This site on the beta subunit of the restriction enzyme BgcI mixes nonpolar and charged chemistry on a largely helical surface. Leucine, isoleucine and methionine side chains lie among arginines, lysines and glutamates, so a binder has to cover the greasy patches without stranding the charges beside them. All structures and binding effects described here are computed predictions, not measurements.

Target sequence: MNKVNILDWKEFQISRLFKISSPASRSIKTYNEGDVPYVSSGSINNGIISYLEPNKDEDLEKGNCITVSPLDGSSFYQEDDFLGRGGAGSAISLLYNENLTRYNALFICTVIKIMAQKFDYSDALTSNNLKTLRVSLPAQKDKNGEFIIDTNKKYTDEGFVPDWDYMGAYMEVIEEKAQKRIDILNKL

Starting binder, a helical miniprotein of 87 residues: MSEEKFKSIIDALKNPEIVKKLAEILEDEVEEEIKANDKSKEGLAEMQASIEFYKELFKNARKNADPESLEVLDEAEEKLEKLAKLI

Every mutation is in the binder, and each round modifies the running best, initially the starting design.

## Round 1: E56Q+I87L

Glu56, in binder helix 3, pairs with the target's Arg102 and rests against its Leu106; the terminal Ile87 grazes target Lys118. The variant scores far below the running best. Gln56 keeps only Leu106, Leu87 has no stable partner, and binder Glu3 also lets go of Arg102. Whether these lost salt bridges cause the drop is unresolved.

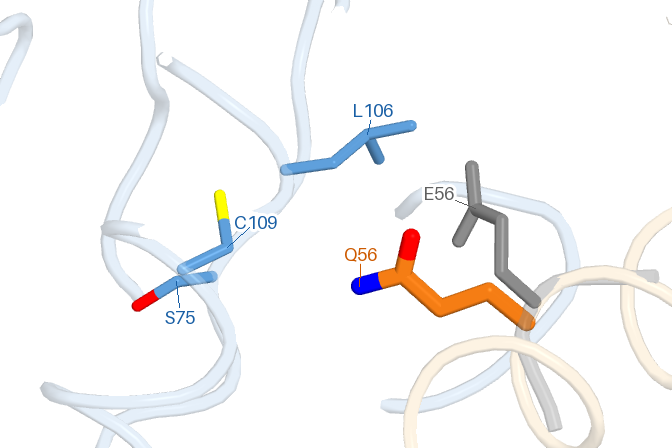
E56Q near target Ser75, Leu106 and Cys109, with the old binder overlaid on the new pose (old side chain gray, new orange, target residues blue). Each close-up shows one of several predicted models, with close polar atoms joined by dashes; the description keeps to bonds found in a majority of the models.

## Round 2: K21H+Y54F

Lys21, in helix 2, lies against target Leu185, while Tyr54, in helix 3, contacts target Ala178 and hydrogen-bonds to Arg181. This pair scores far below the running best, and no reliable binding mode emerges. Phenylalanine lacks the hydroxyl for that bond, a possible cause, though His21 may also contribute.

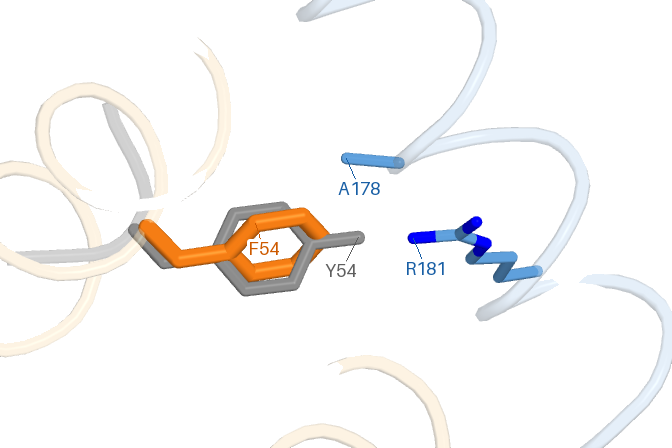
Y54F overlaid on the earlier pose, beside target Ala178 and Arg181.

## Round 3: E29W+N60S

Glu29, in helix 2, forms a salt bridge with target Arg181; Asn60, in helix 3, brushes target Glu79 and Arg102. The result scores far below the running best, its placement uncertain. Trading a charge partner for a bulky neutral ring plausibly hurts.

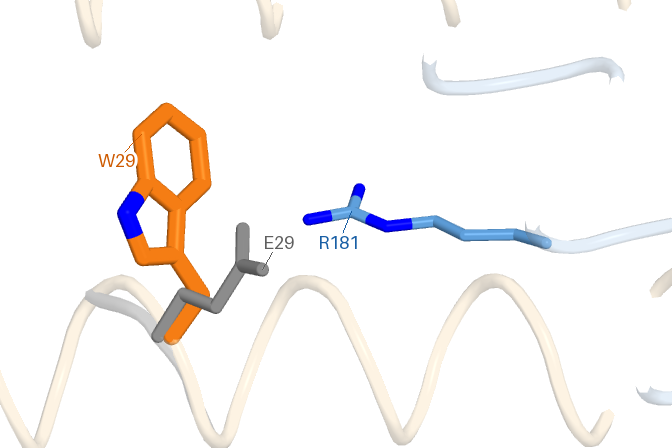
E29W overlaid on the earlier pose, beside target Arg181.

## Round 4: Y54L+K55E

Tyr54 again gives up its place by target Ala178 and Arg181, and Lys55 sits near the like charge of target Lys113. Together the mutations score far below the running best. The binder docks differently, with Leu54 on target Lys118 and Glu55 unpartnered. As in round 2, losing the tyrosine's hydrogen bond may matter.

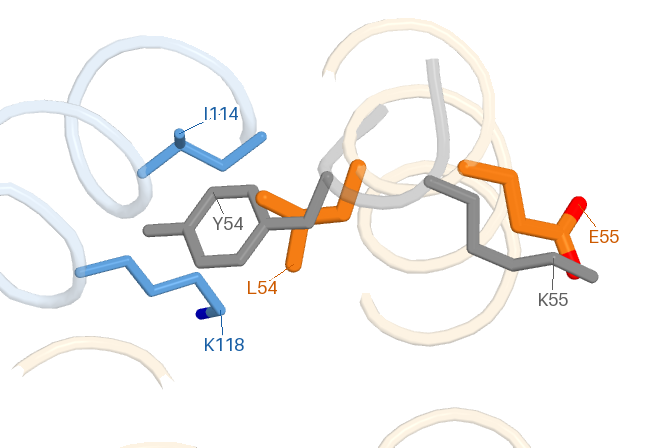
Y54L+K55E near target Ile114 and Lys118, with the old binder overlaid on the new pose.

## Round 5: I9Y+E81Q

Ile9, in helix 1, nestles against target Glu175, Gln179 and Ile182; Glu81, in helix 4, skims target Ser43. The design scores far below the running best. The pose shifts, Tyr9 keeps Gln179 and Ile182, and Gln81 has no steady contact. Binder Glu3 and Phe6 leave target Arg102, suggesting that the larger ring displaces helix 1.

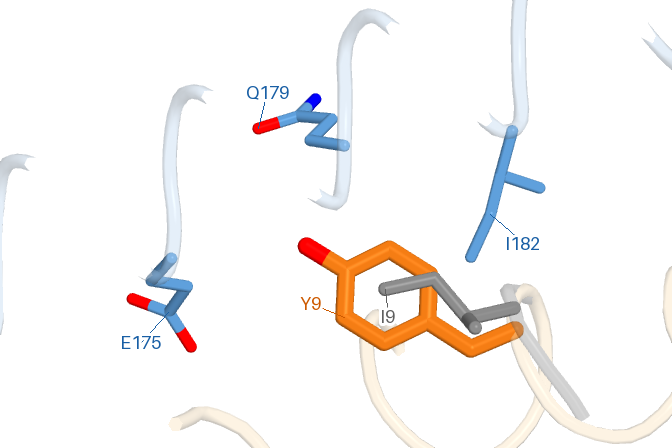
I9Y near target Glu175, Gln179 and Ile182, with the old binder overlaid on the new pose.

## Round 6: Q48E+A49G

In helix 3, Gln48 touches target Ile114 and Ala49 touches target Met171. Changing both scores far below the running best. Glu48 still reaches Ile114, but Gly49 only grazes its surroundings. Glycine removes a packing methyl and tends to weaken helices, while glutamate puts charge on a nonpolar patch; either could be responsible.

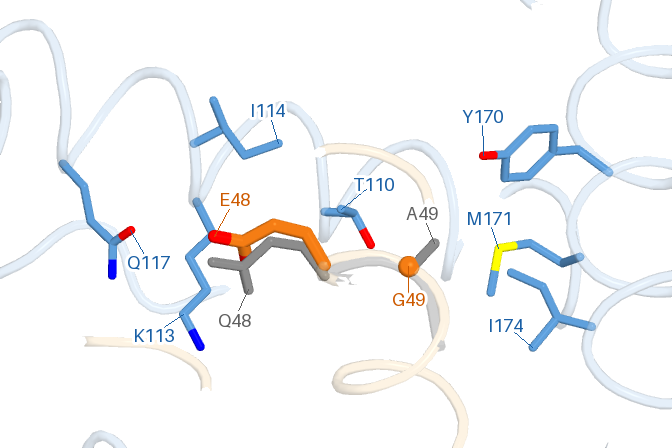
Q48E+A49G among target Thr110, Ile114, Met171 and Ile174.

## Round 7: F6Y+F53Y

Phe6, in helix 1, leans on target Arg102, and its backbone hydrogen-bonds to target Glu175. Phe53, in helix 3, sits among target Tyr103, Met171, Ile174 and Glu175. With both hydroxyls added, the binder scores far below the running best. Tyr53 gains a hydrogen bond to Glu175, whereas Tyr6 loses its own and hardly reaches Arg102, making position 6 the likelier culprit.

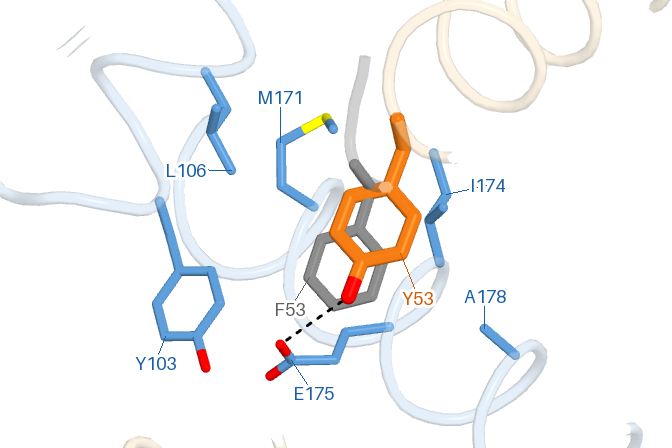
F53Y among target Leu106, Ile174, Glu175 and Ala178.

## Round 8: K21I+E29Y

Lys21 covers target Leu185, and Glu29 pairs with target Arg181. The variant scores far below the running best and cannot be placed with confidence. Each position has now featured in two such results, hinting that the original residues matter, though neither is changed alone.

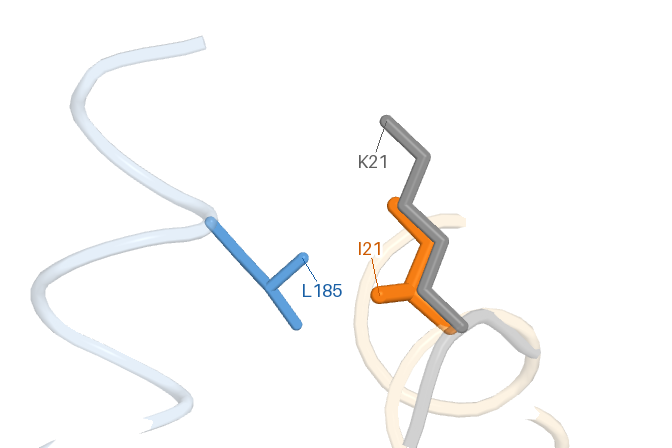
K21I overlaid on the earlier pose, beside target Leu185.

## Round 9: K41M+F53W

Lys41, in helix 3, has no lasting target contact; Phe53 fills the space by target Tyr103, Met171 and Ile174. This combination scores far below the running best, with no dependable pose. Tryptophan may be too large for that space.

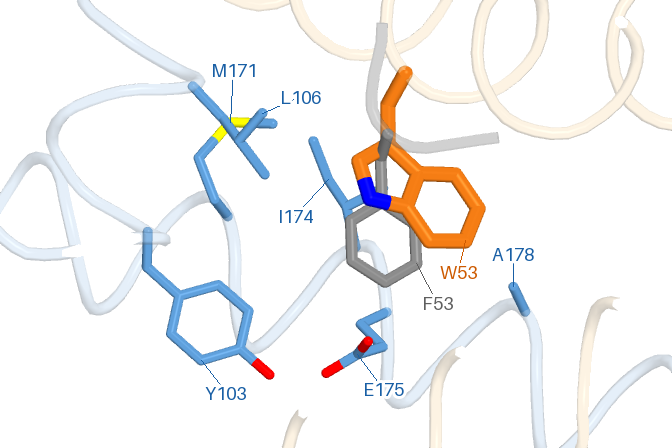
F53W with target Tyr103, Met171, Ile174 and Glu175.

## Round 10: F53W+K63E

The same replacement of Phe53 accompanies a charge reversal at Lys63, the helix 3 partner of target Asp80. Again the design scores far below the running best and finds no convincing pose. Glu63 could repel Asp80, but tryptophan is the factor shared with round 9.

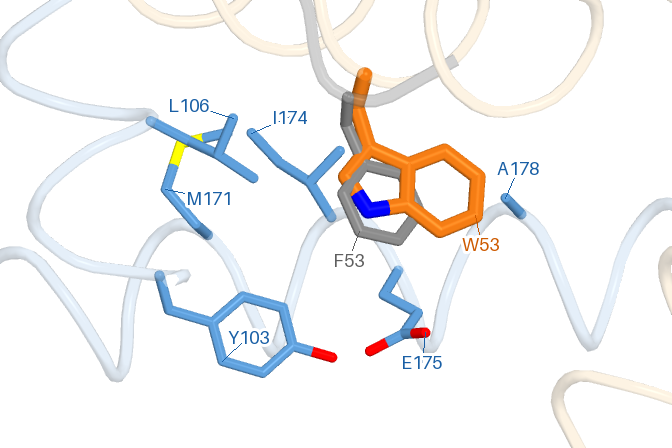
F53W with target Leu106, Met171, Ile174 and Ala178.

## Round 11: Q48L+F53Y

Gln48 lies on target Ile114, and Phe53 lies among target Tyr103, Met171, Ile174 and Glu175. The pair scores above the running best and is carried forward. Leu48 gives Ile114 a nonpolar partner, while Tyr53 contacts Ile174 and Ala178 and hydrogen-bonds to Glu175 and Gln179 of the target. Both changes make chemical sense, and the credit cannot be divided. Tyr53 is evidently acceptable here, which strengthens the suspicion against Tyr6 in round 7.

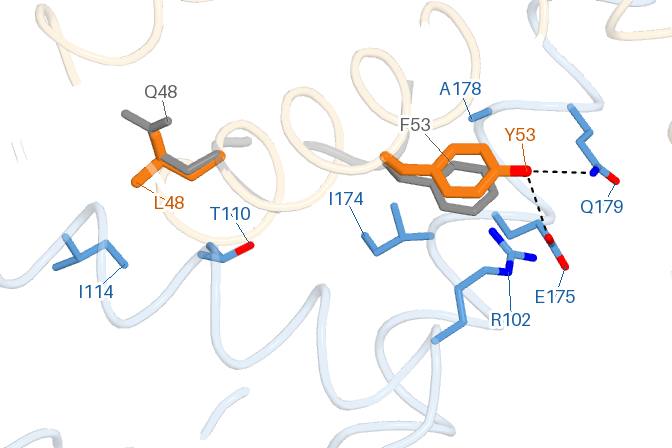
Q48L+F53Y with target Ile114, Ile174, Glu175 and Gln179.

## Round 12: L48F+E52D

Leu48 contacts target Ile114; Glu52, a helical turn along, touches target Thr110 and pairs with Lys113. The outcome is a score far below the running best. Phe48 reaches Thr110 and Ile114, and Asp52 keeps the salt bridge, but binder helix 4 loses contact with target Ile44. A bulkier ring beside a shorter acid may change how the binder seats.

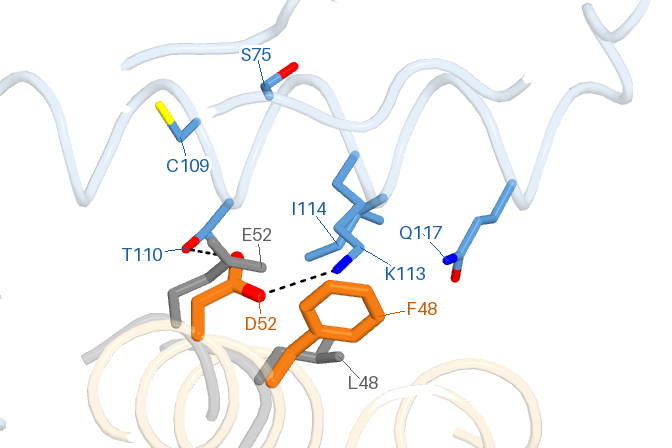
L48F+E52D with target Thr110, Lys113 and Ile114.

## Round 13: I9L+E56A

Ile9 rests on target Gln179 and Ile182, and Glu56 on target Leu106 while pairing with Arg102. The variant scores about level with the running best and is not adopted. Leu9 keeps the same partners and Ala56 keeps Leu106. The salt bridge thus seems dispensable here, so its loss is an incomplete explanation for round 1.

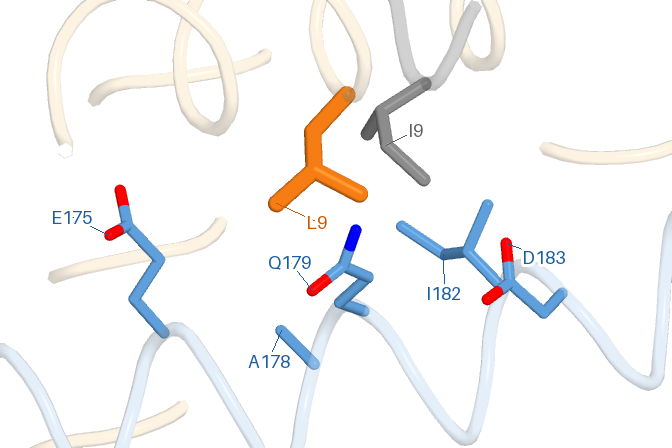
I9L with target Glu175, Gln179 and Ile182.

## Round 14: I18Y+E52M

Ile18, in helix 2, touches target Asn186; Glu52 still meets target Thr110 and Lys113. This design scores above the running best and replaces it. Tyr18 spreads over target Ile182, Leu185 and Asn186, hydrogen-bonding to the last. Met52 gives up the salt bridge to lie against target Leu106 and Cys109. Wider nonpolar coverage at one or both sites probably accounts for the gain.

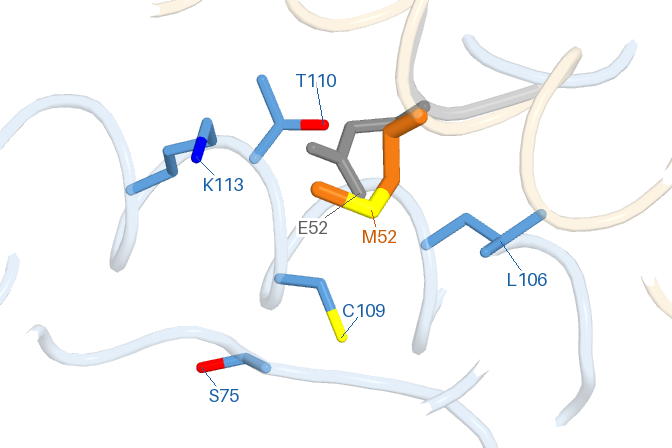
E52M with target Leu106, Cys109, Thr110 and Lys113.

## Round 15: R62G+L70D

Arg62, in helix 3, contacts target Asn45, while Leu70, in helix 4, has no steady target partner. The mutant scores far below the running best. It adopts another pose, with neither new residue engaged. Glycine and aspartate are poor helix formers, so the binder's own fold may suffer.

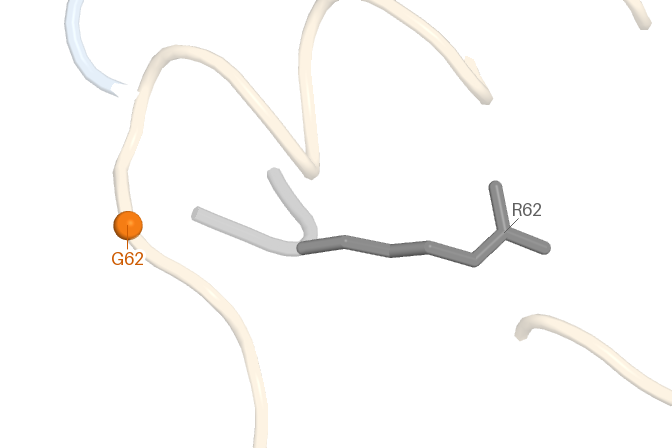
R62G, with the old binder overlaid on the new pose and no target residue near enough to draw.

## Round 16: L26Q+E56W

Leu26, in helix 2, grazes target Arg181; Glu56 contacts target Arg102 and Leu106. These mutations score below the running best. Trp56 adds target Tyr77 and Glu79 to its partners, but Arg102 loses its salt bridges to the binder, and Gln26 still only skims Arg181. The contacts give no clear cause, although a polar residue at 26 might loosen the binder's core.

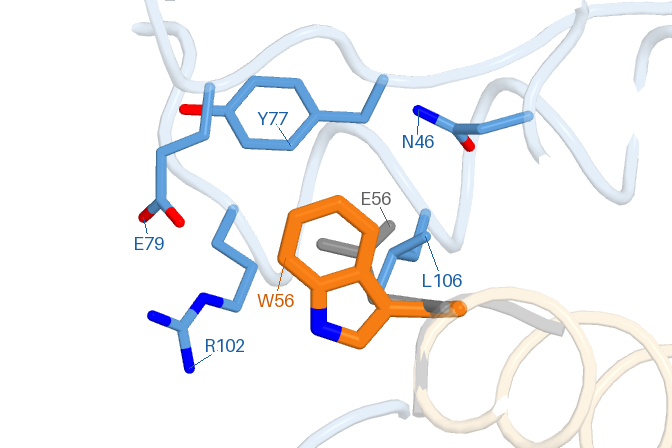
E56W with target Tyr77, Glu79, Arg102 and Leu106.

## Round 17: K5M+E24A

Lys5, in helix 1, touches target Glu175 and pairs with Glu176; Glu24, in helix 2, has no regular target contact. The variant scores roughly even with the running best, which stands. Met5 lies along target Glu175, Glu176 and Gln179, so packing may compensate for the lost charge pair.

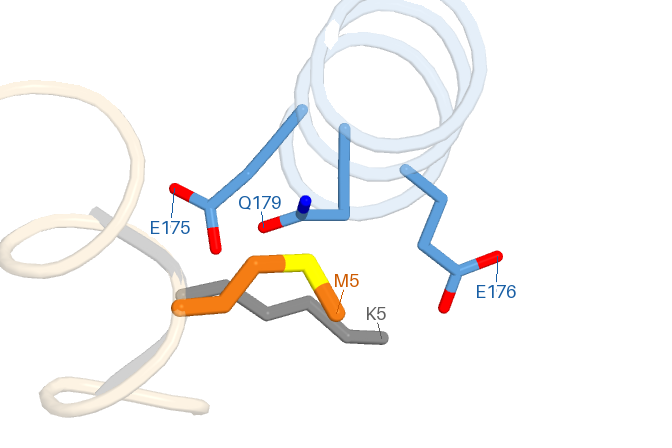
K5M with target Glu175, Glu176 and Gln179.

## The resulting design

The best design overall comes from round 14 and carries I18Y+Q48L+E52M+F53Y. It scores far above the start, with a confidently predicted interface.

Final sequence: MSEEKFKSIIDALKNPEYVKKLAEILEDEVEEEIKANDKSKEGLAEMLASIMYYKELFKNARKNADPESLEVLDEAEEKLEKLAKLI

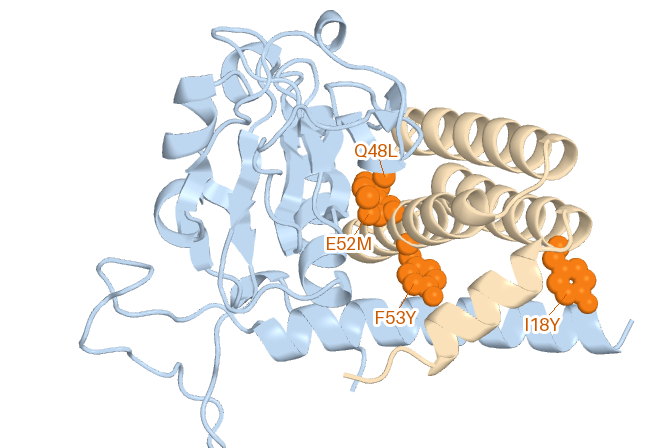
The final complex, with the target pale blue, the binder pale orange and the side chains that differ from the start as orange spheres.

The predictions favor a binder that covers the target's 170–186 helix and the neighboring helix spanning Leu106 to Ile114. Nonpolar, moderately sized side chains suit the latter: binder Leu48 on target Ile114, and binder Met52 on target Leu106 and Cys109. Along the former, binder Tyr18 and Tyr53 combine ring packing with hydrogen bonds to target Asn186 and Glu175. Because mutations come in pairs, these individual roles remain inferences.

The models also favor keeping binder Glu29 and Tyr54 at target Arg181, along with Phe6, Lys21, Ala49 and an aliphatic residue at 9. The salt bridges from binder positions 5, 52 and 56 appear negotiable. Changes to avoid, by these predictions, are tryptophan at 53, tyrosine at 6 or 9, aromatic rings at 29, and glycine in helix 3.